Biochemist: How does a nanobody grip a largely helical surface where nonpolar side chains lie among charged ones and exposed backbone? That is the problem posed by this acyl-CoA N-acyltransferase from the Hyaloscypha hepaticicola/Rhizoscyphus ericae species complex.

The target is: MTFSLSLATEANIPGLIAVWNSAFWQPAVQAVFPDTPTGREWRRKSFERSMKTPSQHCTHMIVTEDSAEGKEKIVAFGRWFRYGEGEFEMDWSTRWEPELPEDMKVEIVGDVFFDPMARQRSAVMGQRPHYFLEVLATDTEYQKKGLGSRLLAWICEKADSEGLELYLDAGKGAQSLYEKFGFMEQADKKDPKAVAPMLRLAKKKEE

The starting nanobody is: EVQLVESGGGLVQAGGSLRLSCVASGINDTDRLMAWYRQPPGNERDWVATIYKKATAYADSVKGRFTVSRDNAKNTLYLQMNSLEPEDTATYYCWDDESSIWGQGTLVTVSS

Modelled complex:
Amino acid sequence: MTFSLSLATEANIPGLIAVWNSAFWQPAVQAVFPDTPTGREWRRKSFERSMKTPSQHCTHMIVTEDSAEGKEKIVAFGRWFRYGEGEFEMDWSTRWEPELPEDMKVEIVGDVFFDPMARQRSAVMGQRPHYFLEVLATDTEYQKKGLGSRLLAWICEKADSEGLELYLDAGKGAQSLYEKFGFMEQADKKDPKAVAPMLRLAKKKEE
Amino acid sequence: EVQLVESGGGLVQAGGSLRLSCVASGINDTDRLMAWYRQPPGNERDWVATIYKKATAYADSVKGRFTVSRDNAKNTLYLQMNSLEPEDTATYYCWDDESSIWGQGTLVTVSS
């Protein structure tokens, strides 16, 4: 059983949606991003838009399981954005399809989910350059196999090669994983309606 | 402490209606997301409807037939279910996002 890392292409989008639906089964996520045909189509459009919009500097990194039969299944992915100085914007629709389907409401998507996390990221990062790790998802049947760690290692190495900080919002139960990669909770900047803001400082480069 | 108690389930003929209630206690803030879920026999728990302030959202399978509403004075969340189909048979659960608390559930059986 072998796992490979690679950059996603548009052909991989169905696999990203499948991993999303598996990893984000929790009621809090389902209440905002329902697993409905229209909700799946909104996510498909959002992934496609980000892949076709180079100015977003969005990366989707996938983990595939290879087999002796040559079958490749996407079992995990990361989605992150690179921001230069002054480029951070509070508006979630700069990253996700702004046209919401009828089963998703802007008050729910914004006020409950995205806006609290954007407020705390603004408080932590200001306008400093950084990578933002927005999604880290592993299929529930493939969890506890180090796949999230492989994606994190890749992202951290890339940020280090560019001298950039890395920011994320850590869900419950995930903080200890991120701490192993040098992320530190920014508790004094936490929005009361959000999950834990975590920051990884840039690595010093030797001359 | 937050507690959620669902009621109003029962046996109903296809095409009929039921109104489910979820009485919440320990809630002082009405600006919170609440939702209805259902678990059909032998299946996973599925999202049905969400309410936050005046905004409501519905699963495609119930859109036009179900209405979620909230009476803040009574701390009660409602699910009005019309034109019921046998596929609506499930245990219905109330969810409060802020506390991450479920109710105990109320069984709805729709006979053909």
């Amino acid at each position: 059983m072998t796992f490979s890392l690679s950059l996603a292409t548009e052909a991989n989008i169905p696999g990203l949606i499948a991993v999303w639906n598996s990893a984000f089964w929790q009621p809090a996520v389902q209440a905002v991003f329902p697993d409905t045909p229209t909700g799946r189509e909104w996510r498909r459009k959002s992934f496609e838009r980000s892949m076709k919009t180079p100015s977003q500097h969005c990366t989707h990194m996938i983990v595939t399981e290879d087999s002796a039969e040559g079958k490749e299944k996407i079992v995990a992915f990361g989605r992150w954005f690179r921001y230069g100085e002054g480029e951070f914007e509070m508006d979630w629709s700069t990253r996700w399809e702004p046209e919401l389907p009828e089963d998703m409401k802007v008050e729910i998507v914004g006020d409950v989910f995205f806006d609290p996390m954007a407020r705390q990221r603004s408080a932590v990062m200001g306008q400093r350059p950084h990578y933002f790790l927005e999604v880290l998802a592993t299929d529930t049947e493939y969890q506890k196999k180090g796949l999230g760690s492989r994606l994190l290692a890749w992202i951290c190495e890339k940020a280090d090669s560019e001298g950039l900080e890395l920011y994320l919002d850590a869900g419950k139960g995930a903080q200890s994983l991120y701490e192993k990669f040098g992320f530190m909770e920014q508790a004094d900047k936490k929005d009361p309606k959000a999950v834990a803001p975590m920051l990884r400082l840039a690595k010093k480069k030797e001359e | 402490e937050v507690q959620l108690v669902e009621s109003g389930g029962g046996l109903v003929q296809a095409g009929g209606s039921l109104r489910l209630s979820c009485v919440a206690s320990g809630i002082n803030d009405t600006d919170r997301l609440m939702a209805w879920y259902r678990q059909p026999p032998g299946n996973e728990r599925d999202w049905v409807a969400t309410i936050y302030k005046k905004a409501t959202a519905y699963a495609d399978s119930v859109k036009g037939r179900f209405t979620v509403s909230r009476d803040n004075a009574k701390n009660t969340l409602y699910l009005q279910m019309n034109s019921l189909e046998p596929e609506d048979t499930a245990t219905y659960y109330c969810w409060d996002d802020e506390s991450s608390i479920w109710g105990q559930g109320t069984l709805v059986t729709v006979s053909s």

Structural biologist: It has to cover nonpolar surface while finding partners for the polar groups it takes out of water. All structures and outcomes here are computed, and only experiments could confirm them. Numbering runs sequentially along each chain, without an antibody scheme. Each design is compared with the reference, the best one so far.

Biochemist: What does Lys54→Glu do in the binder's CDR2?

Structural biologist: It is predicted to destabilize the complex, so the starting design remains the reference. Neither side chain holds a steady target contact. Nearby, binder Thr50 shifts its packing from target Ile108 to Ala31, and binder Ala57 stops packing against target Asp103, so the effect may be indirect.

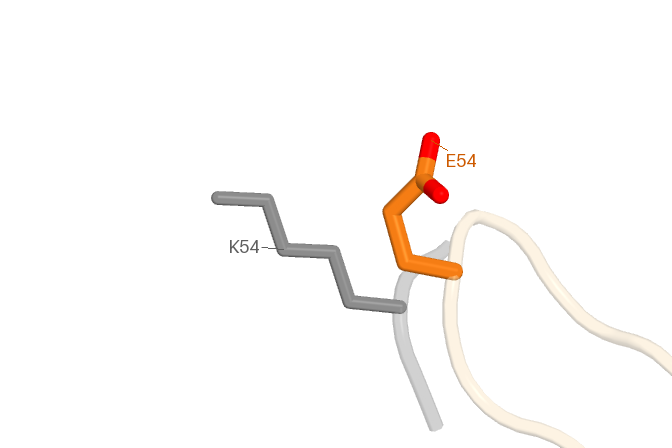
Lys54→Glu, with the old side chain gray and the new one orange; target residues, blue in close-ups, are too distant to appear here. These views use one predicted model apiece and draw its polar contacts as dashes; the text goes by what most predictions agree on, which may be fewer bonds.

Biochemist: And Tyr58→Leu, further along CDR2?

Structural biologist: That swap is predicted to be advantageous, and the design becomes the reference. Both the aromatic ring and the smaller leucine only graze target Asp103, so the contacts don't explain the gain.

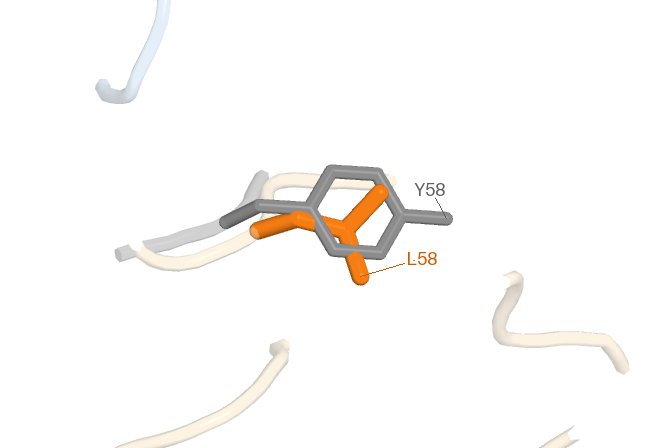
Tyr58→Leu, with no target residue near enough to draw.

Biochemist: What about Tyr52→Asn in the same loop?

Structural biologist: It is predicted to be severely damaging. Tyrosine lies against target Glu107, Ile108, Asp111 and Val112, whereas with asparagine the binder cannot be placed reliably. A short amide probably cannot replace the broad ring across that helix. Tyr52 stays.

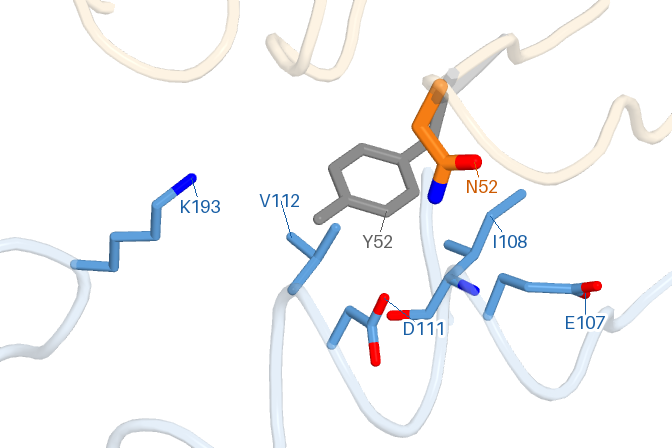
Tyr52→Asn, overlaid on the earlier design's pose, with target Glu107, Ile108, Asp111, Val112 and Lys193.

Biochemist: How does Asp97→Tyr fare in CDR3?

Structural biologist: This design is predicted to stabilize the complex and takes over as the reference. Aspartate hardly reaches target Ala28 and Val112, while tyrosine packs against both, and a ring plausibly suits that nonpolar patch better than a carboxylate. Binder Asp29 and Glu98 also gain salt bridges to target Lys193, although binder Tyr37 loses its hydrogen bond to the backbone of target Ala31.

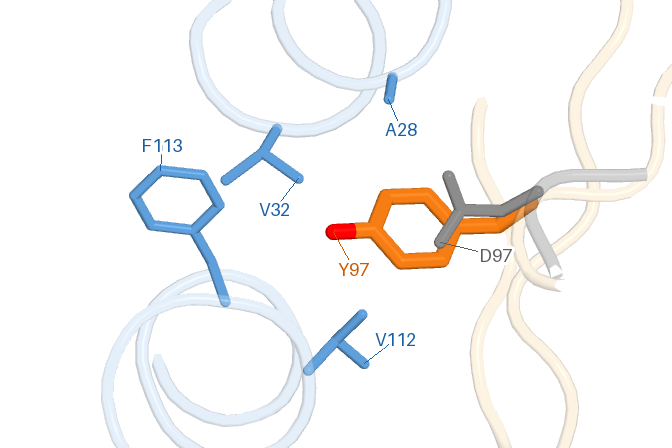
Asp97→Tyr beside target Ala28, Val32, Val112 and Phe113.

Biochemist: What happens with Asp29→Glu in CDR1?

Structural biologist: It is predicted to be tolerated, with essentially no change, so the reference keeps aspartate. Either carboxylate pairs with target Lys193, whose flexible side chain presumably accommodates the extra methylene.

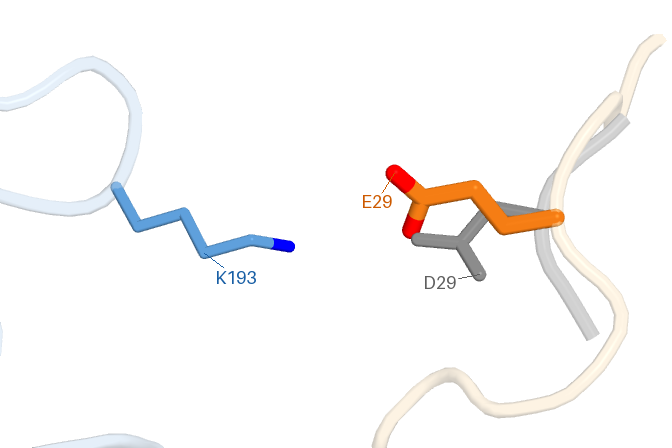
Asp29→Glu with target Lys193.

Biochemist: And Leu33→Trp, also in CDR1?

Structural biologist: That is predicted to destabilize the complex greatly, and leucine is retained. It rests on target Ile108 and Val112, but the tryptophan design has no dependable binding arrangement. The indole may be too bulky for the space.

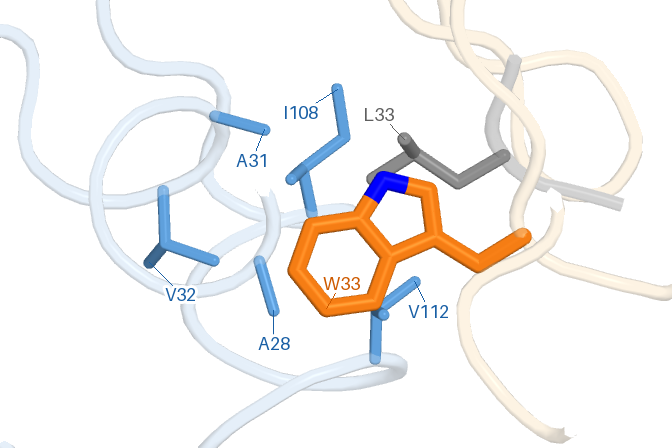
Leu33→Trp amid target Ala28, Ala31, Val32, Ile108 and Val112.

Biochemist: What comes of Ala55→Gly in CDR2?

Structural biologist: The swap is predicted to be highly damaging and is dropped. Alanine sits against target Lys105 and Glu107; with glycine, the binder's placement becomes uncertain. Losing the methyl may both remove a close fit and loosen the loop.

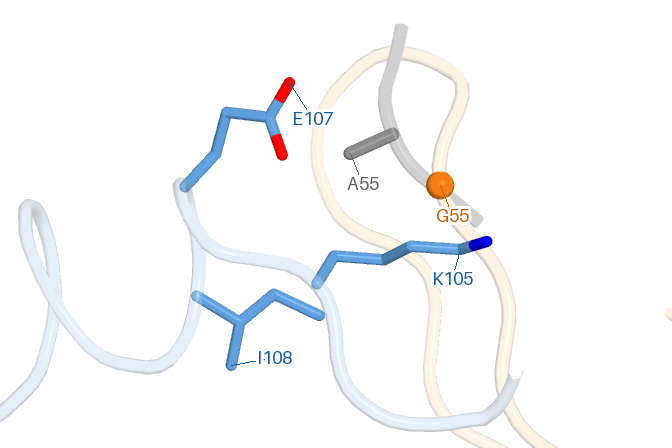
Ala55→Gly near target Lys105, Glu107 and Ile108.

Biochemist: Back in CDR1, what does Leu33→Ile do?

Structural biologist: It is predicted to destabilize the complex sharply, so Leu33 stays. Isoleucine keeps the contact with target Val112 but loses Ile108. Binder Asp29 and Glu98 lose their bridges to target Lys193, and binder Tyr52 comes off target Asp111. Since the two side chains are isomers, shape seems to matter: branching nearer the backbone may shift how the binder sits.

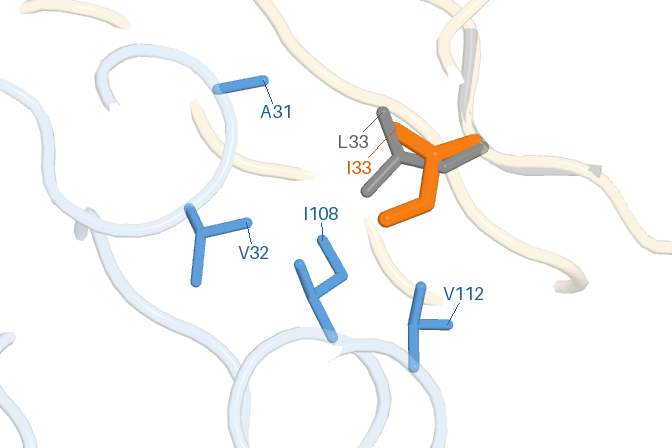
Leu33→Ile with target Ala31, Val32, Ile108 and Val112.

Biochemist: How about Tyr97→Trp in CDR3?

Structural biologist: This one is predicted to be damaging, and tyrosine remains. Tryptophan still covers target Ala28 and Val112 and adds Val32, but both salt bridges to target Lys193 disappear. Fitting the larger ring may disturb its surroundings more than the added packing repays.

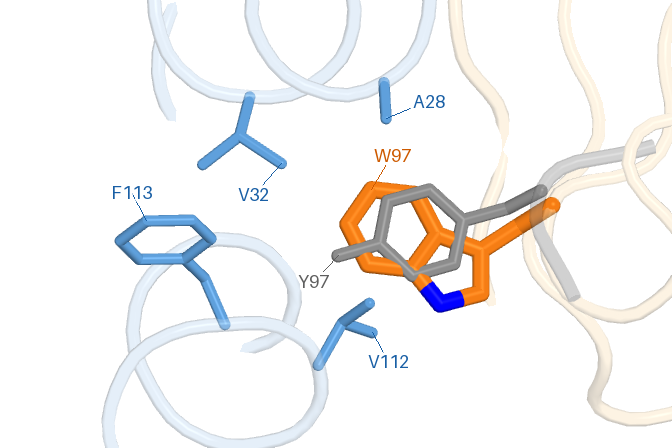
Tyr97→Trp beside target Ala28, Val32, Val112 and Phe113.

Biochemist: What is the effect of Thr50→Val in CDR2?

Structural biologist: Valine is predicted to destabilize the complex and is not carried forward. It preserves the packing against target Ile108 but lacks the hydroxyl that hydrogen-bonds to the backbone of target Ala31. A new salt bridge from binder Lys53 to target Asp111 does not make up the difference. The position seems to suit a compact hydrogen-bonding group.

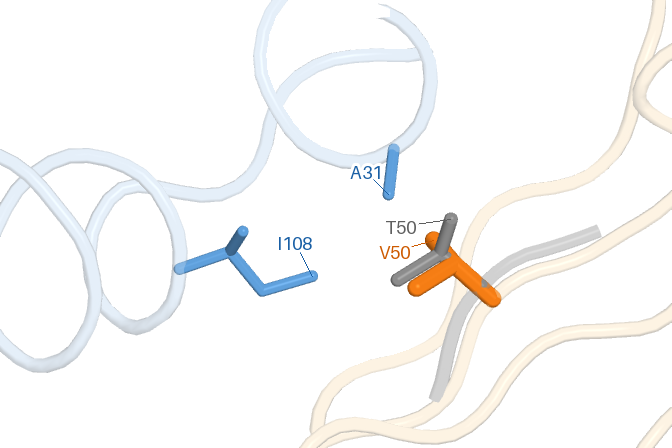
Thr50→Val with target Ala31 and Ile108.

Biochemist: And Ala57→Gln in that loop?

Structural biologist: It is predicted to stabilize the complex, giving a new reference. Alanine merely brushes target Asp103. Glutamine hydrogen-bonds to the backbone of target Ala31, Val32 and Lys105 and packs against Met104 and Ile108. Its reach, with an amide that both donates and accepts hydrogen bonds, probably lets it link the two stretches of the site. Binder Trp47 and Thr50 also gain packing on target Ala31, while binder Tyr52 loses contact with target Asp111.

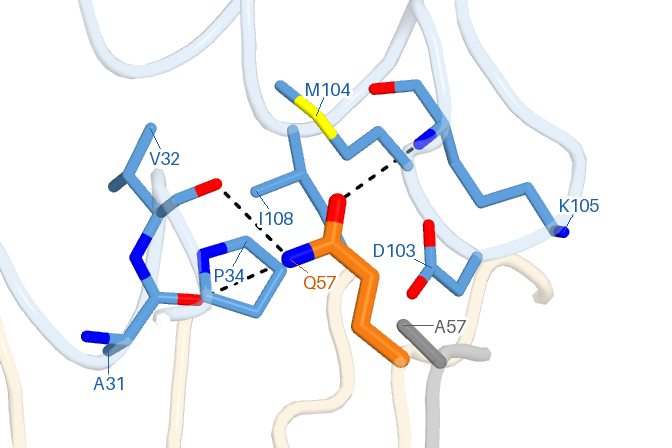
Ala57→Gln among target Ala31, Val32, Pro34, Asp103, Met104, Lys105 and Ile108.

Biochemist: How does the design with Tyr52→Arg compare?

Structural biologist: It is predicted to be very damaging, so the reference stands. Tyrosine covers target Glu107, Ile108 and Val112, and arginine yields no trustworthy model of the complex. Despite the acidic target residues nearby, a flexible cation apparently substitutes for the ring no better than asparagine does.

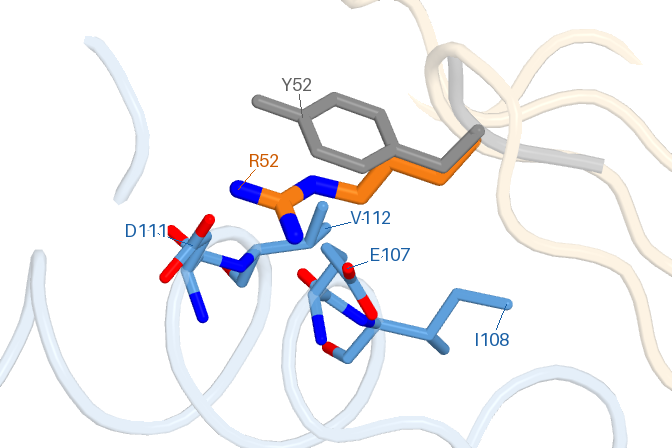
Tyr52→Arg, overlaid on the earlier design's pose, with target Glu107, Ile108, Asp111 and Val112.

Biochemist: What about Asp29→Trp in CDR1?

Structural biologist: The swap is predicted to be roughly neutral, leaving the reference unchanged. Tryptophan gives up the salt bridge to target Lys193 and finds no lasting contact of its own. That suggests this particular bridge contributes little.

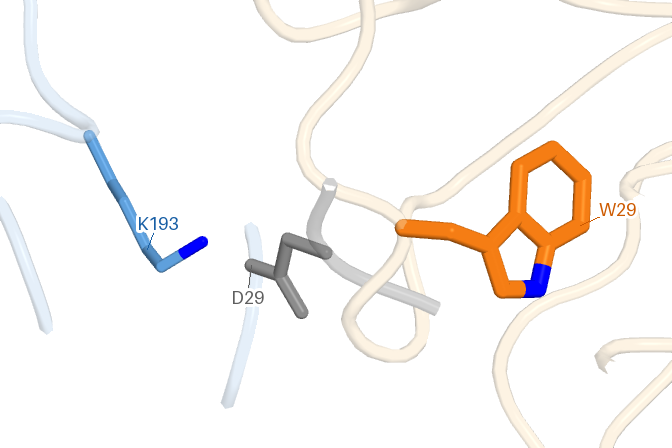
Asp29→Trp with target Lys193.

Biochemist: And Thr50→Gln in CDR2?

Structural biologist: Glutamine here is predicted to be damaging, so threonine stays. Both pack against target Ala31 and hydrogen-bond to its backbone. In the binder's framework, however, Tyr37 loses its hydrogen bond to the backbone of target Pro27, and Trp47 leaves target Gln30 and Ala31. Binder Tyr52 and Lys53 do gain contacts with target Asp111, and binder Gln57 with the backbone of target Asp103. The longer side chain may keep its own bond at the framework's expense.

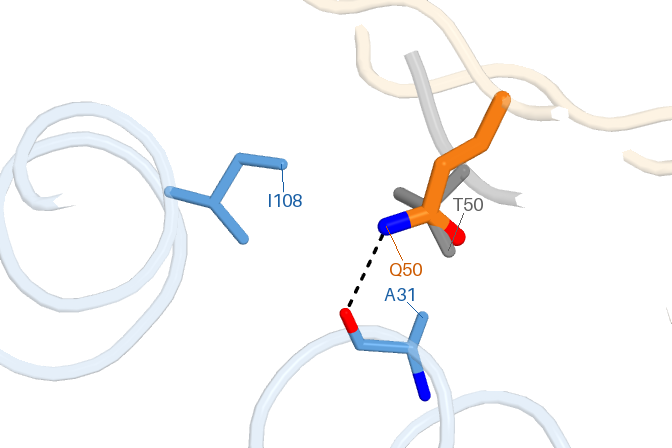
Thr50→Gln near target Ala31 and Ile108.

Biochemist: What does Lys53→Arg do, also in CDR2?

Structural biologist: It is predicted to be tolerated without a clear gain, and the reference keeps lysine. Arginine forms a salt bridge with target Asp111 where lysine has no steady partner. The cost of desolvating and ordering the pair may cancel the attraction.

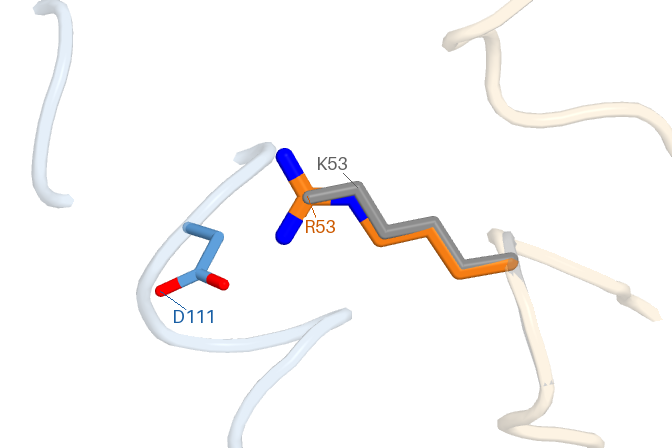
Lys53→Arg with target Asp111.

Biochemist: How does Ala55→Ile fare in the same loop?

Structural biologist: It is predicted to destabilize the complex strongly, so alanine is kept. Alanine contacts target Lys105, Glu107 and Ile108; isoleucine, though larger, loses Ile108. Binder Trp47 comes off target Gln30 and Ala31, and binder Thr50 loses its packing on Ala31. New contacts from binder Tyr37, Tyr52 and Gln57 do not compensate. The branched side chain may wedge the surfaces out of register.

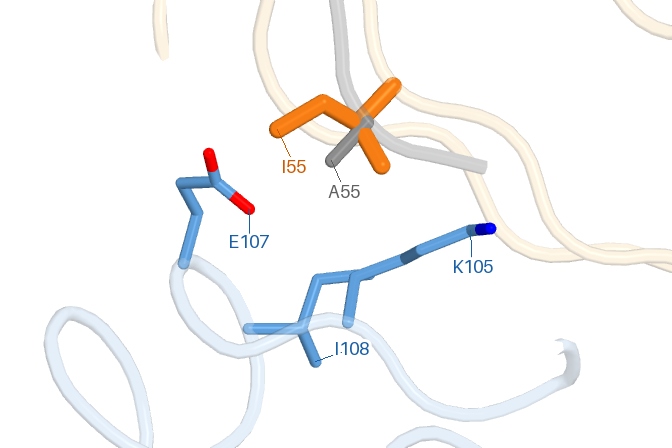
Ala55→Ile beside target Lys105, Glu107 and Ile108.

Biochemist: Which design comes out best overall?

Structural biologist: The one carrying Tyr58→Leu, Asp97→Tyr and Ala57→Gln. It is predicted to form a far more stable complex than the starting nanobody, and its interface is modelled with confidence.

Its sequence is: EVQLVESGGGLVQAGGSLRLSCVASGINDTDRLMAWYRQPPGNERDWVATIYKKATQLADSVKGRFTVSRDNAKNTLYLQMNSLEPEDTATYYCWDYESSIWGQGTLVTVSS

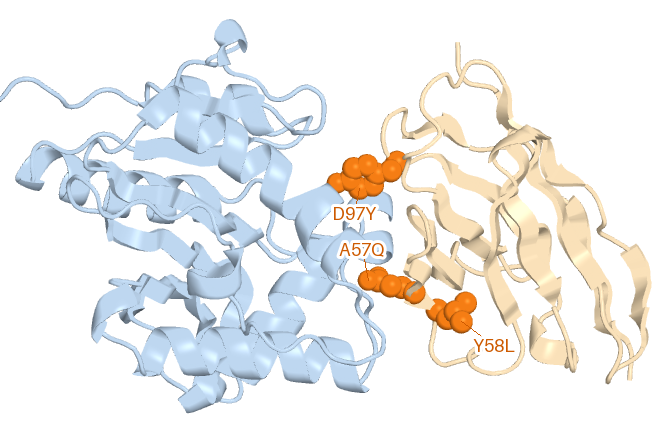
The whole final complex, with the target pale blue, the binder pale orange and the side chains that differ from the start as orange spheres.

Biochemist: So what does this target want from a binder?

Structural biologist: The predictions favor closely fitted packing around target Ala28, Ile108 and Val112. On the binder, that means tyrosines at 52 and 97, leucine at 33 and just a methyl at 55. They also favor hydrogen bonds to the target's backbone from side chains of suitable length: short threonine at 50 and longer glutamine at 57. Binder Tyr37, Trp47, Trp95 and Trp102 cover the target between Pro27 and Pro34, though no swap tests them, and Leu58 is favored for no evident reason.

The predictions argue against replacing the ring at binder position 52, stripping the methyl at 55 or the hydroxyl at 50, moving the branch at 33, and adding bulk at 33, 50, 55 or 97. Salt bridges from positions 29 and 53 appear to matter little, so fit and backbone hydrogen bonding come ahead of extra charge pairs.